A phenylalanine in a loop, just ahead of a helix rich in leucine and isoleucine, marks this site on a bacterial BrnT family toxin. The binder is a nanobody.

Target sequence: MDIELDTEKDAINRAKHGFPLALGLIVLENRVGDVADPREYVSEFGTEYRRLAFGMIGGRLFVCVYTMRGETYRLISVRKANKREQRTWLR

Starting nanobody: QVQLAESGGGLVQAGGSLRLSCAASGRTFYAVIVGWFRQAPGKERDFVAGIRSLGGRTYYADSVKGRFTITRDNYKNTLYLQMDSLKPEDTAVYYCKGSFIDLDTYQEYDVWGQGTLVTVSS

Nothing here has been tested at the bench: all structures and effects on binding are computed. Residues are numbered sequentially along each chain, without an antibody numbering scheme. Each trial mutates the incumbent, the best nanobody so far, and is compared with it.

## Trial 1

What happens when Arg57Ser in CDR2 is combined with Tyr106Phe in CDR3?

Prediction: The variant ranks worse. In the incumbent, Arg57 forms a salt bridge with target Asp2, while Tyr106 rests against target Phe19, Leu23, Ile57 and Phe62 and hydrogen-bonds to that isoleucine's backbone. Serine lacks the charge and phenylalanine the hydroxyl. Either could matter, but the variant cannot be placed reliably enough to read its contacts.

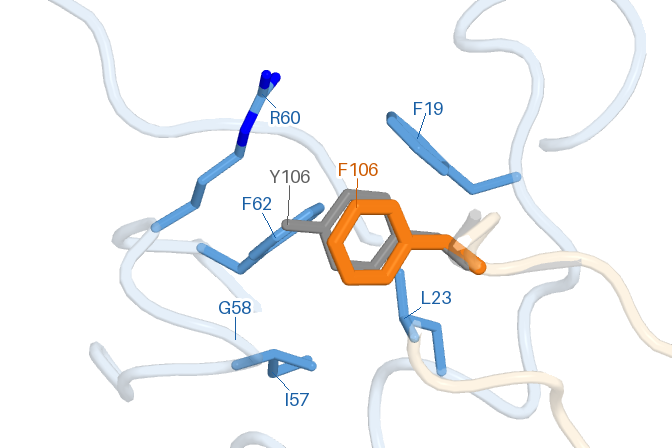
Tyr106Phe near target Phe19, Leu23, Ile57 and Phe62, with the old side chain gray, the new one orange and target residues blue. The close-ups each come from a single predicted structure, whose polar contacts are dashed; a bond that most other predictions lack is treated as absent in the text.

## Trial 2

How does the nanobody fare with Arg52Phe in CDR2 and Gln107Glu in CDR3?

Prediction: Predicted affinity is far lower, and the binding mode becomes uncertain. Arg52 pairs with target Asp2 and hydrogen-bonds to the backbone of target Ile3; a phenyl ring can do neither. Gln107 hydrogen-bonds to the backbone of target Gly18, and glutamate would lack its amide donor. This trial cannot separate the two effects.

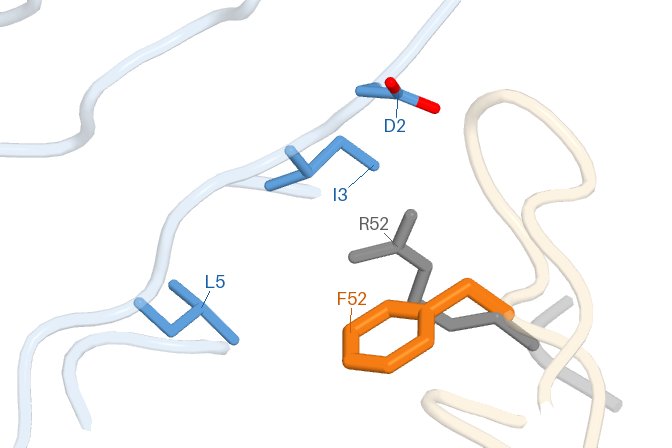
Arg52Phe beside target Asp2, Ile3 and Leu5.

## Trial 3

What does Leu103Phe, an aromatic substitution in CDR3, do?

Prediction: It ranks worse. Leu103 only grazes target Ile26, Ile57 and Gly58. A rigid ring may fit awkwardly there, but with no dependable model of the complex, the contacts leave the result unexplained.

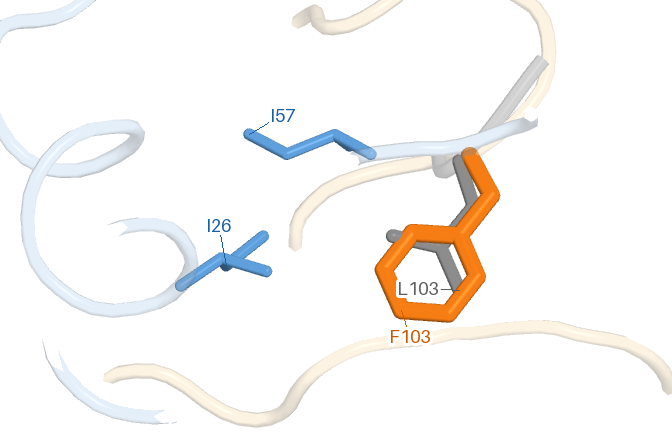
Leu103Phe with target Ile26 and Ile57.

## Trial 4

How does Gly55Arg, which adds a charged side chain to CDR2, compare?

Prediction: This mutation lowers predicted affinity. Gly55 makes only glancing contact with target Met1, and the arginine's placement is unresolved. Its charge may be a poor match for the nonpolar methionine side chain.

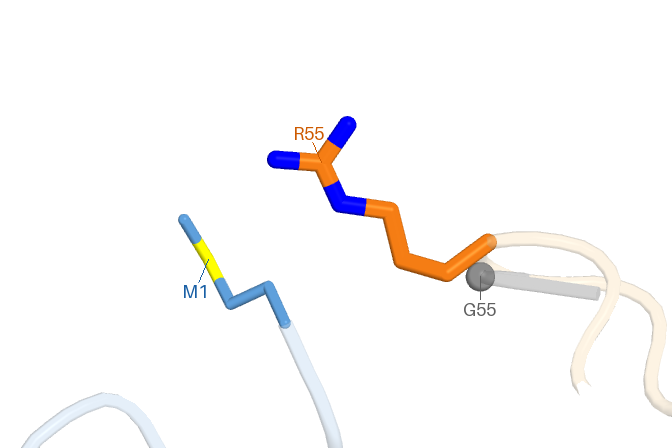
Gly55Arg next to target Met1.

## Trial 5

What follows from Tyr106Asn in CDR3?

Prediction: The design ranks far worse. Tyrosine lies against the hydrophobic patch of target Phe19, Leu23, Ile57 and Phe62. Asparagine can form hydrogen bonds, but is probably too short and polar to cover that surface. No credible bound arrangement emerges.

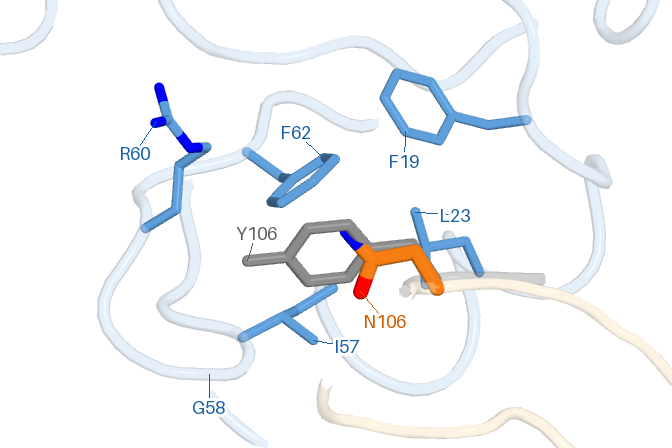
Tyr106Asn, overlaid on the incumbent's pose, among target Phe19, Leu23, Ile57 and Phe62.

## Trial 6

What comes of pairing Tyr30Ile in CDR1 with Gln107Leu in CDR3?

Prediction: Predicted affinity falls sharply, and the complex is poorly defined. Tyr30 leans on target Leu25 and Ile26 and hydrogen-bonds to target Glu29, while Gln107 bonds to the backbone of target Gly18. Neither new side chain can form hydrogen bonds, so either mutation could be responsible.

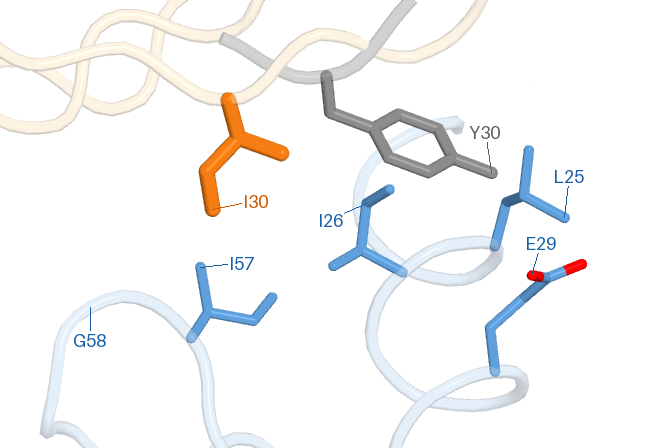
Tyr30Ile near target Leu25, Ile26 and Glu29.

## Trial 7

Where does Tyr106Glu, an acidic substitution in CDR3, leave the design?

Prediction: It ranks far worse, without a trustworthy position on the target. Glutamate would put a carboxylate where the ring meets target Phe19, Leu23, Ile57 and Phe62. Stripping water from a charge is costly, and these nonpolar side chains probably offer little in return.

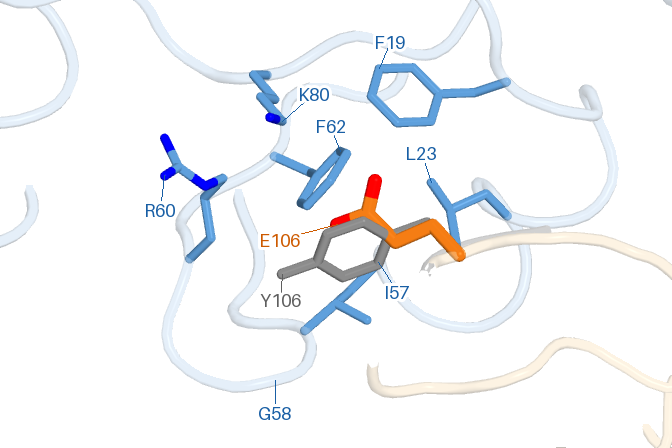
Tyr106Glu, superimposed on the incumbent's pose, with target Phe19, Leu23, Ile57, Arg60, Phe62 and Lys80.

## Trial 8

What is the effect of Tyr30Thr in CDR1 together with Ile101Leu in CDR3?

Prediction: The pair gives far lower predicted affinity. Threonine keeps a hydroxyl but may be too short to reach target Glu29 or cover target Leu25 and Ile26. Ile101 sits against target Ala22, Leu23 and Ile26, where leucine's different branching could alter the fit. The new contacts are uncertain, and neither mutation can be singled out.

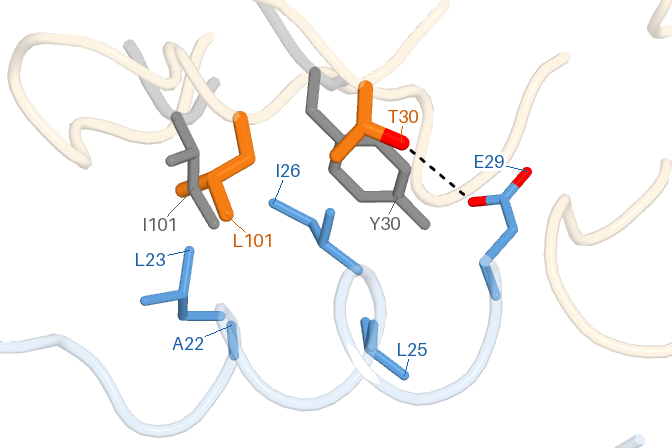
Ile101Leu and Tyr30Thr along target Ala22, Leu23, Leu25, Ile26 and Glu29.

## Trial 9

What does Arg52Phe do on its own?

Prediction: The variant ranks worse. Its placement is unclear, but losing the salt bridge to target Asp2 and the backbone hydrogen bond to target Ile3 is a plausible cause. The drop is smaller than in trial 2, suggesting that Gln107Glu adds a cost there.

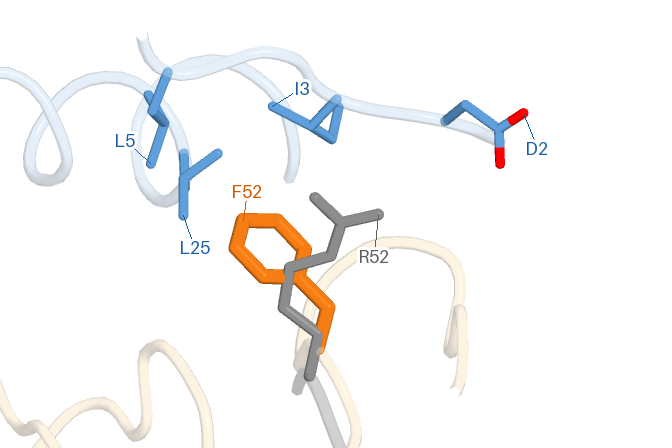
Arg52Phe with target Asp2, Ile3, Leu5 and Leu25.

## Trial 10

How do Leu103Pro and Glu108Lys, both in CDR3, act together?

Prediction: They leave predicted affinity far lower, with no reliable docking. Glu108 forms a salt bridge with target Arg14 and lies against target Pro20, so lysine could turn attraction into repulsion. Leu103 has little contact to lose, but proline might reshape the loop. Their shares of the loss are unknown.

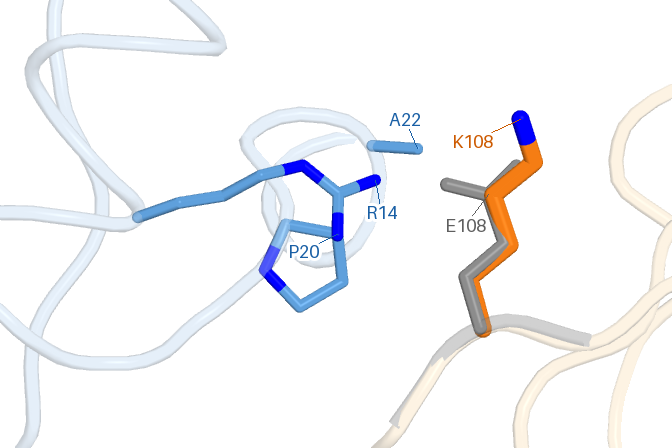
Glu108Lys, laid over the incumbent's pose, near target Arg14, Pro20 and Ala22.

## Trial 11

And what about Glu108Arg alone?

Prediction: This design also ranks far worse. Its geometry is in doubt, but a positive side chain would face target Arg14 in place of the acidic partner. Charge reversal here appears sufficient for a large loss.

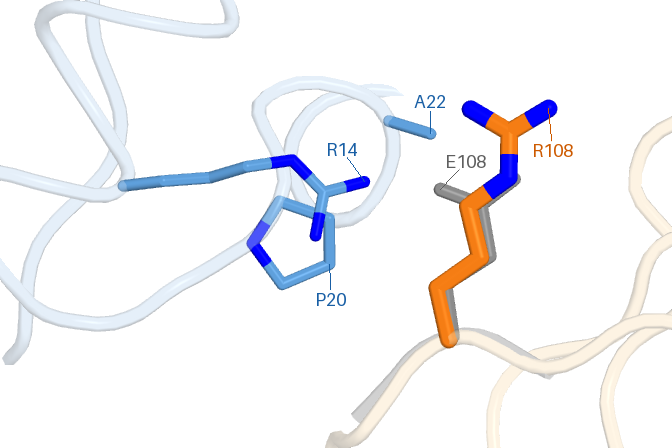
Glu108Arg, shown on the incumbent's pose, beside target Arg14, Pro20 and Ala22.

## Trial 12

How does Tyr106Val, a nonpolar substitution in CDR3, perform?

Prediction: Predicted affinity is much lower, and no convincing complex results. Valine suits the chemistry of target Phe19, Leu23, Ile57 and Phe62, but lacks tyrosine's reach and hydroxyl. Together with the asparagine and glutamate results, this suggests the patch needs a large ring.

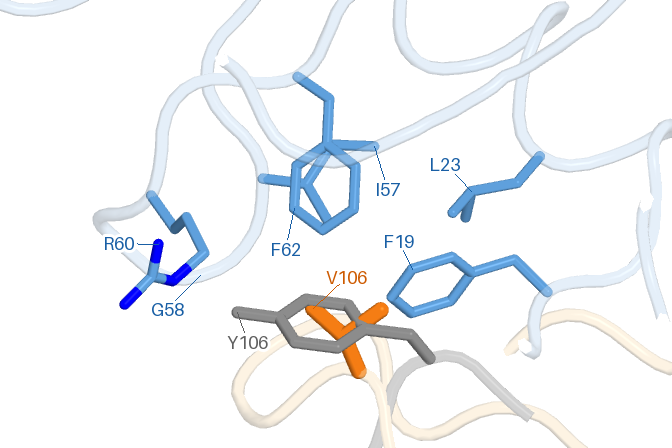
Tyr106Val among target Phe19, Leu23, Ile57 and Phe62.

## Trial 13

What changes with Glu108Pro in CDR3?

Prediction: The nanobody ranks worse. Proline cannot keep the salt bridge to target Arg14, and it restricts the backbone. The new contacts are undetermined, but the milder loss than with arginine fits the idea that removing an attraction costs less than reversing it.

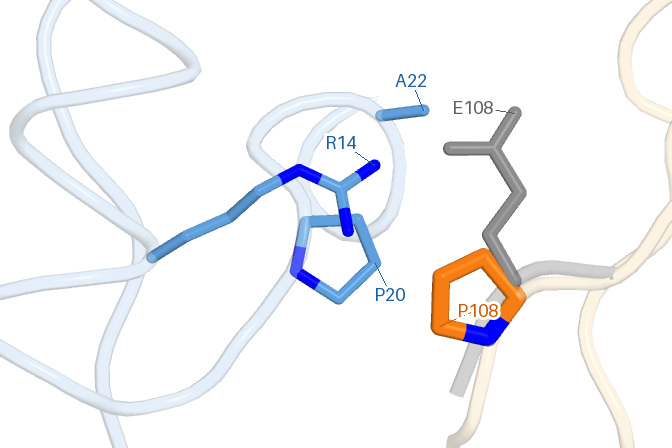
Glu108Pro, mapped onto the incumbent's pose, with target Arg14, Pro20 and Ala22.

## Trial 14

What results from Gly55Trp in CDR2?

Prediction: Predicted affinity is higher, and this variant becomes the incumbent. Where glycine merely brushes target Met1, tryptophan packs against target Met1, Ile3 and Tyr73. The binder's neighboring Leu54 trades its contact with target Met1 for one with target Leu28. Since arginine ranks worse at position 55, the gain probably reflects a broad nonpolar surface more than size alone.

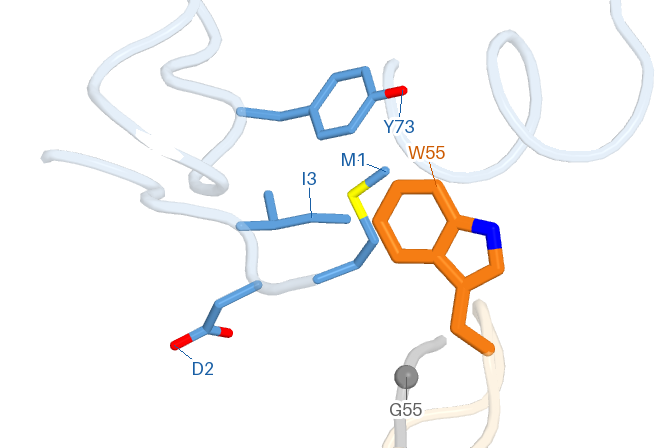
Gly55Trp beside target Met1, Asp2, Ile3 and Tyr73.

## Trial 15

With Trp55 in place, what does Ser53Arg in CDR2 do?

Prediction: The variant ranks better and takes over as incumbent. Ser53 has no consistent contact with the target, whereas arginine reaches target Glu29 and forms a salt bridge. That pairing apparently outweighs a lost contact between binder Val32 and target Ala22.

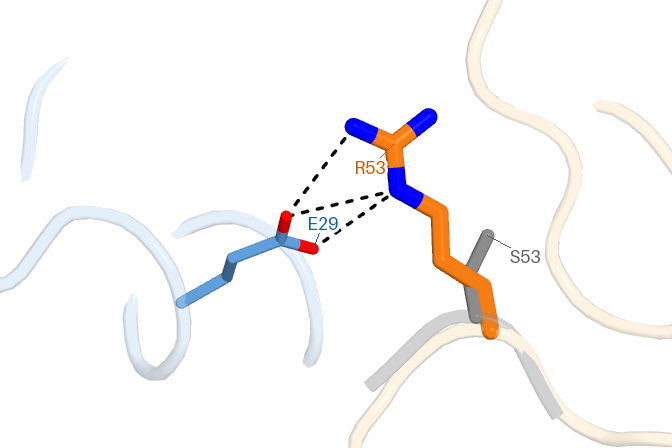
Ser53Arg with target Glu29.

## Trial 16

What happens when Tyr30Trp and Val34Met, both in CDR1, are added?

Prediction: Predicted affinity rises, and both mutations are kept. In the incumbent, Tyr30 rests on target Ile26 and Glu29 and hydrogen-bonds to the latter. Tryptophan preserves these interactions and also covers target Leu25, which the tyrosine touches in the starting design. Position 34 makes no lasting target contact before or after. The wider ring is a plausible explanation, but neither mutation is tested alone.

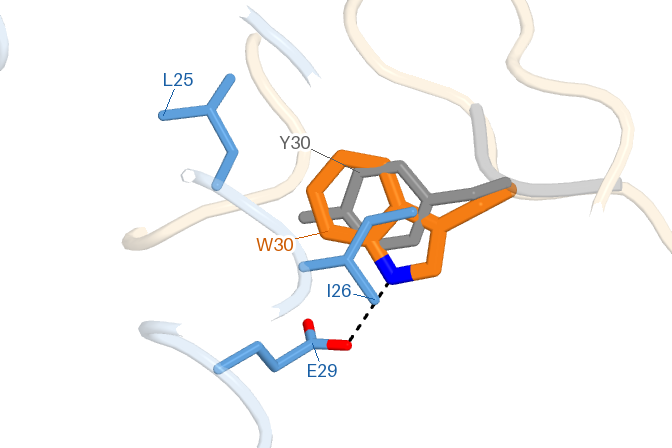
Tyr30Trp against target Leu25, Ile26 and Glu29.

## What this target wants

The best design overall carries Tyr30Trp, Val34Met, Ser53Arg and Gly55Trp. It ranks far better than the start, although confidence in its modelled interface is only moderate.

Final nanobody: QVQLAESGGGLVQAGGSLRLSCAASGRTFWAVIMGWFRQAPGKERDFVAGIRRLWGRTYYADSVKGRFTITRDNYKNTLYLQMDSLKPEDTAVYYCKGSFIDLDTYQEYDVWGQGTLVTVSS

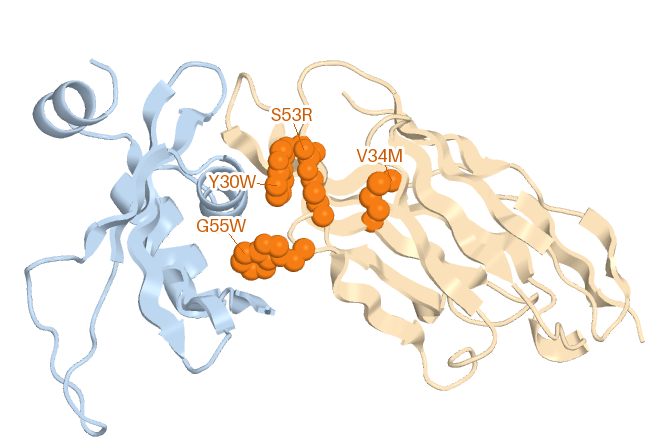
The final complex, with the target pale blue, the binder pale orange and side chains that differ from the start as orange spheres.

The predictions favor large aromatic side chains on the target's hydrophobic patches: Tyr106 against target Phe19, Leu23, Ile57 and Phe62; Trp55 against target Met1, Ile3 and Tyr73; and, less certainly, Trp30 against target Leu25 and Ile26, with a hydrogen bond to target Glu29. The binder's aliphatic Leu54 and Ile101 add packing along the target's helix.

They also favor complementary charges. Binder Arg52 and Arg57 pair with target Asp2, binder Arg53 with target Glu29, and binder Glu108 with target Arg14.

The changes to avoid are a small or acidic residue at binder position 106, a positive charge or proline at 108, phenylalanine at 52 or 103, and arginine at 55. Smaller residues at 30 and replacements at 57, 101 and 107 are suspect too, though they are tested only in pairs. The models reward aromatic bulk where a nonpolar surface can receive it, and charge where an opposite charge is within reach.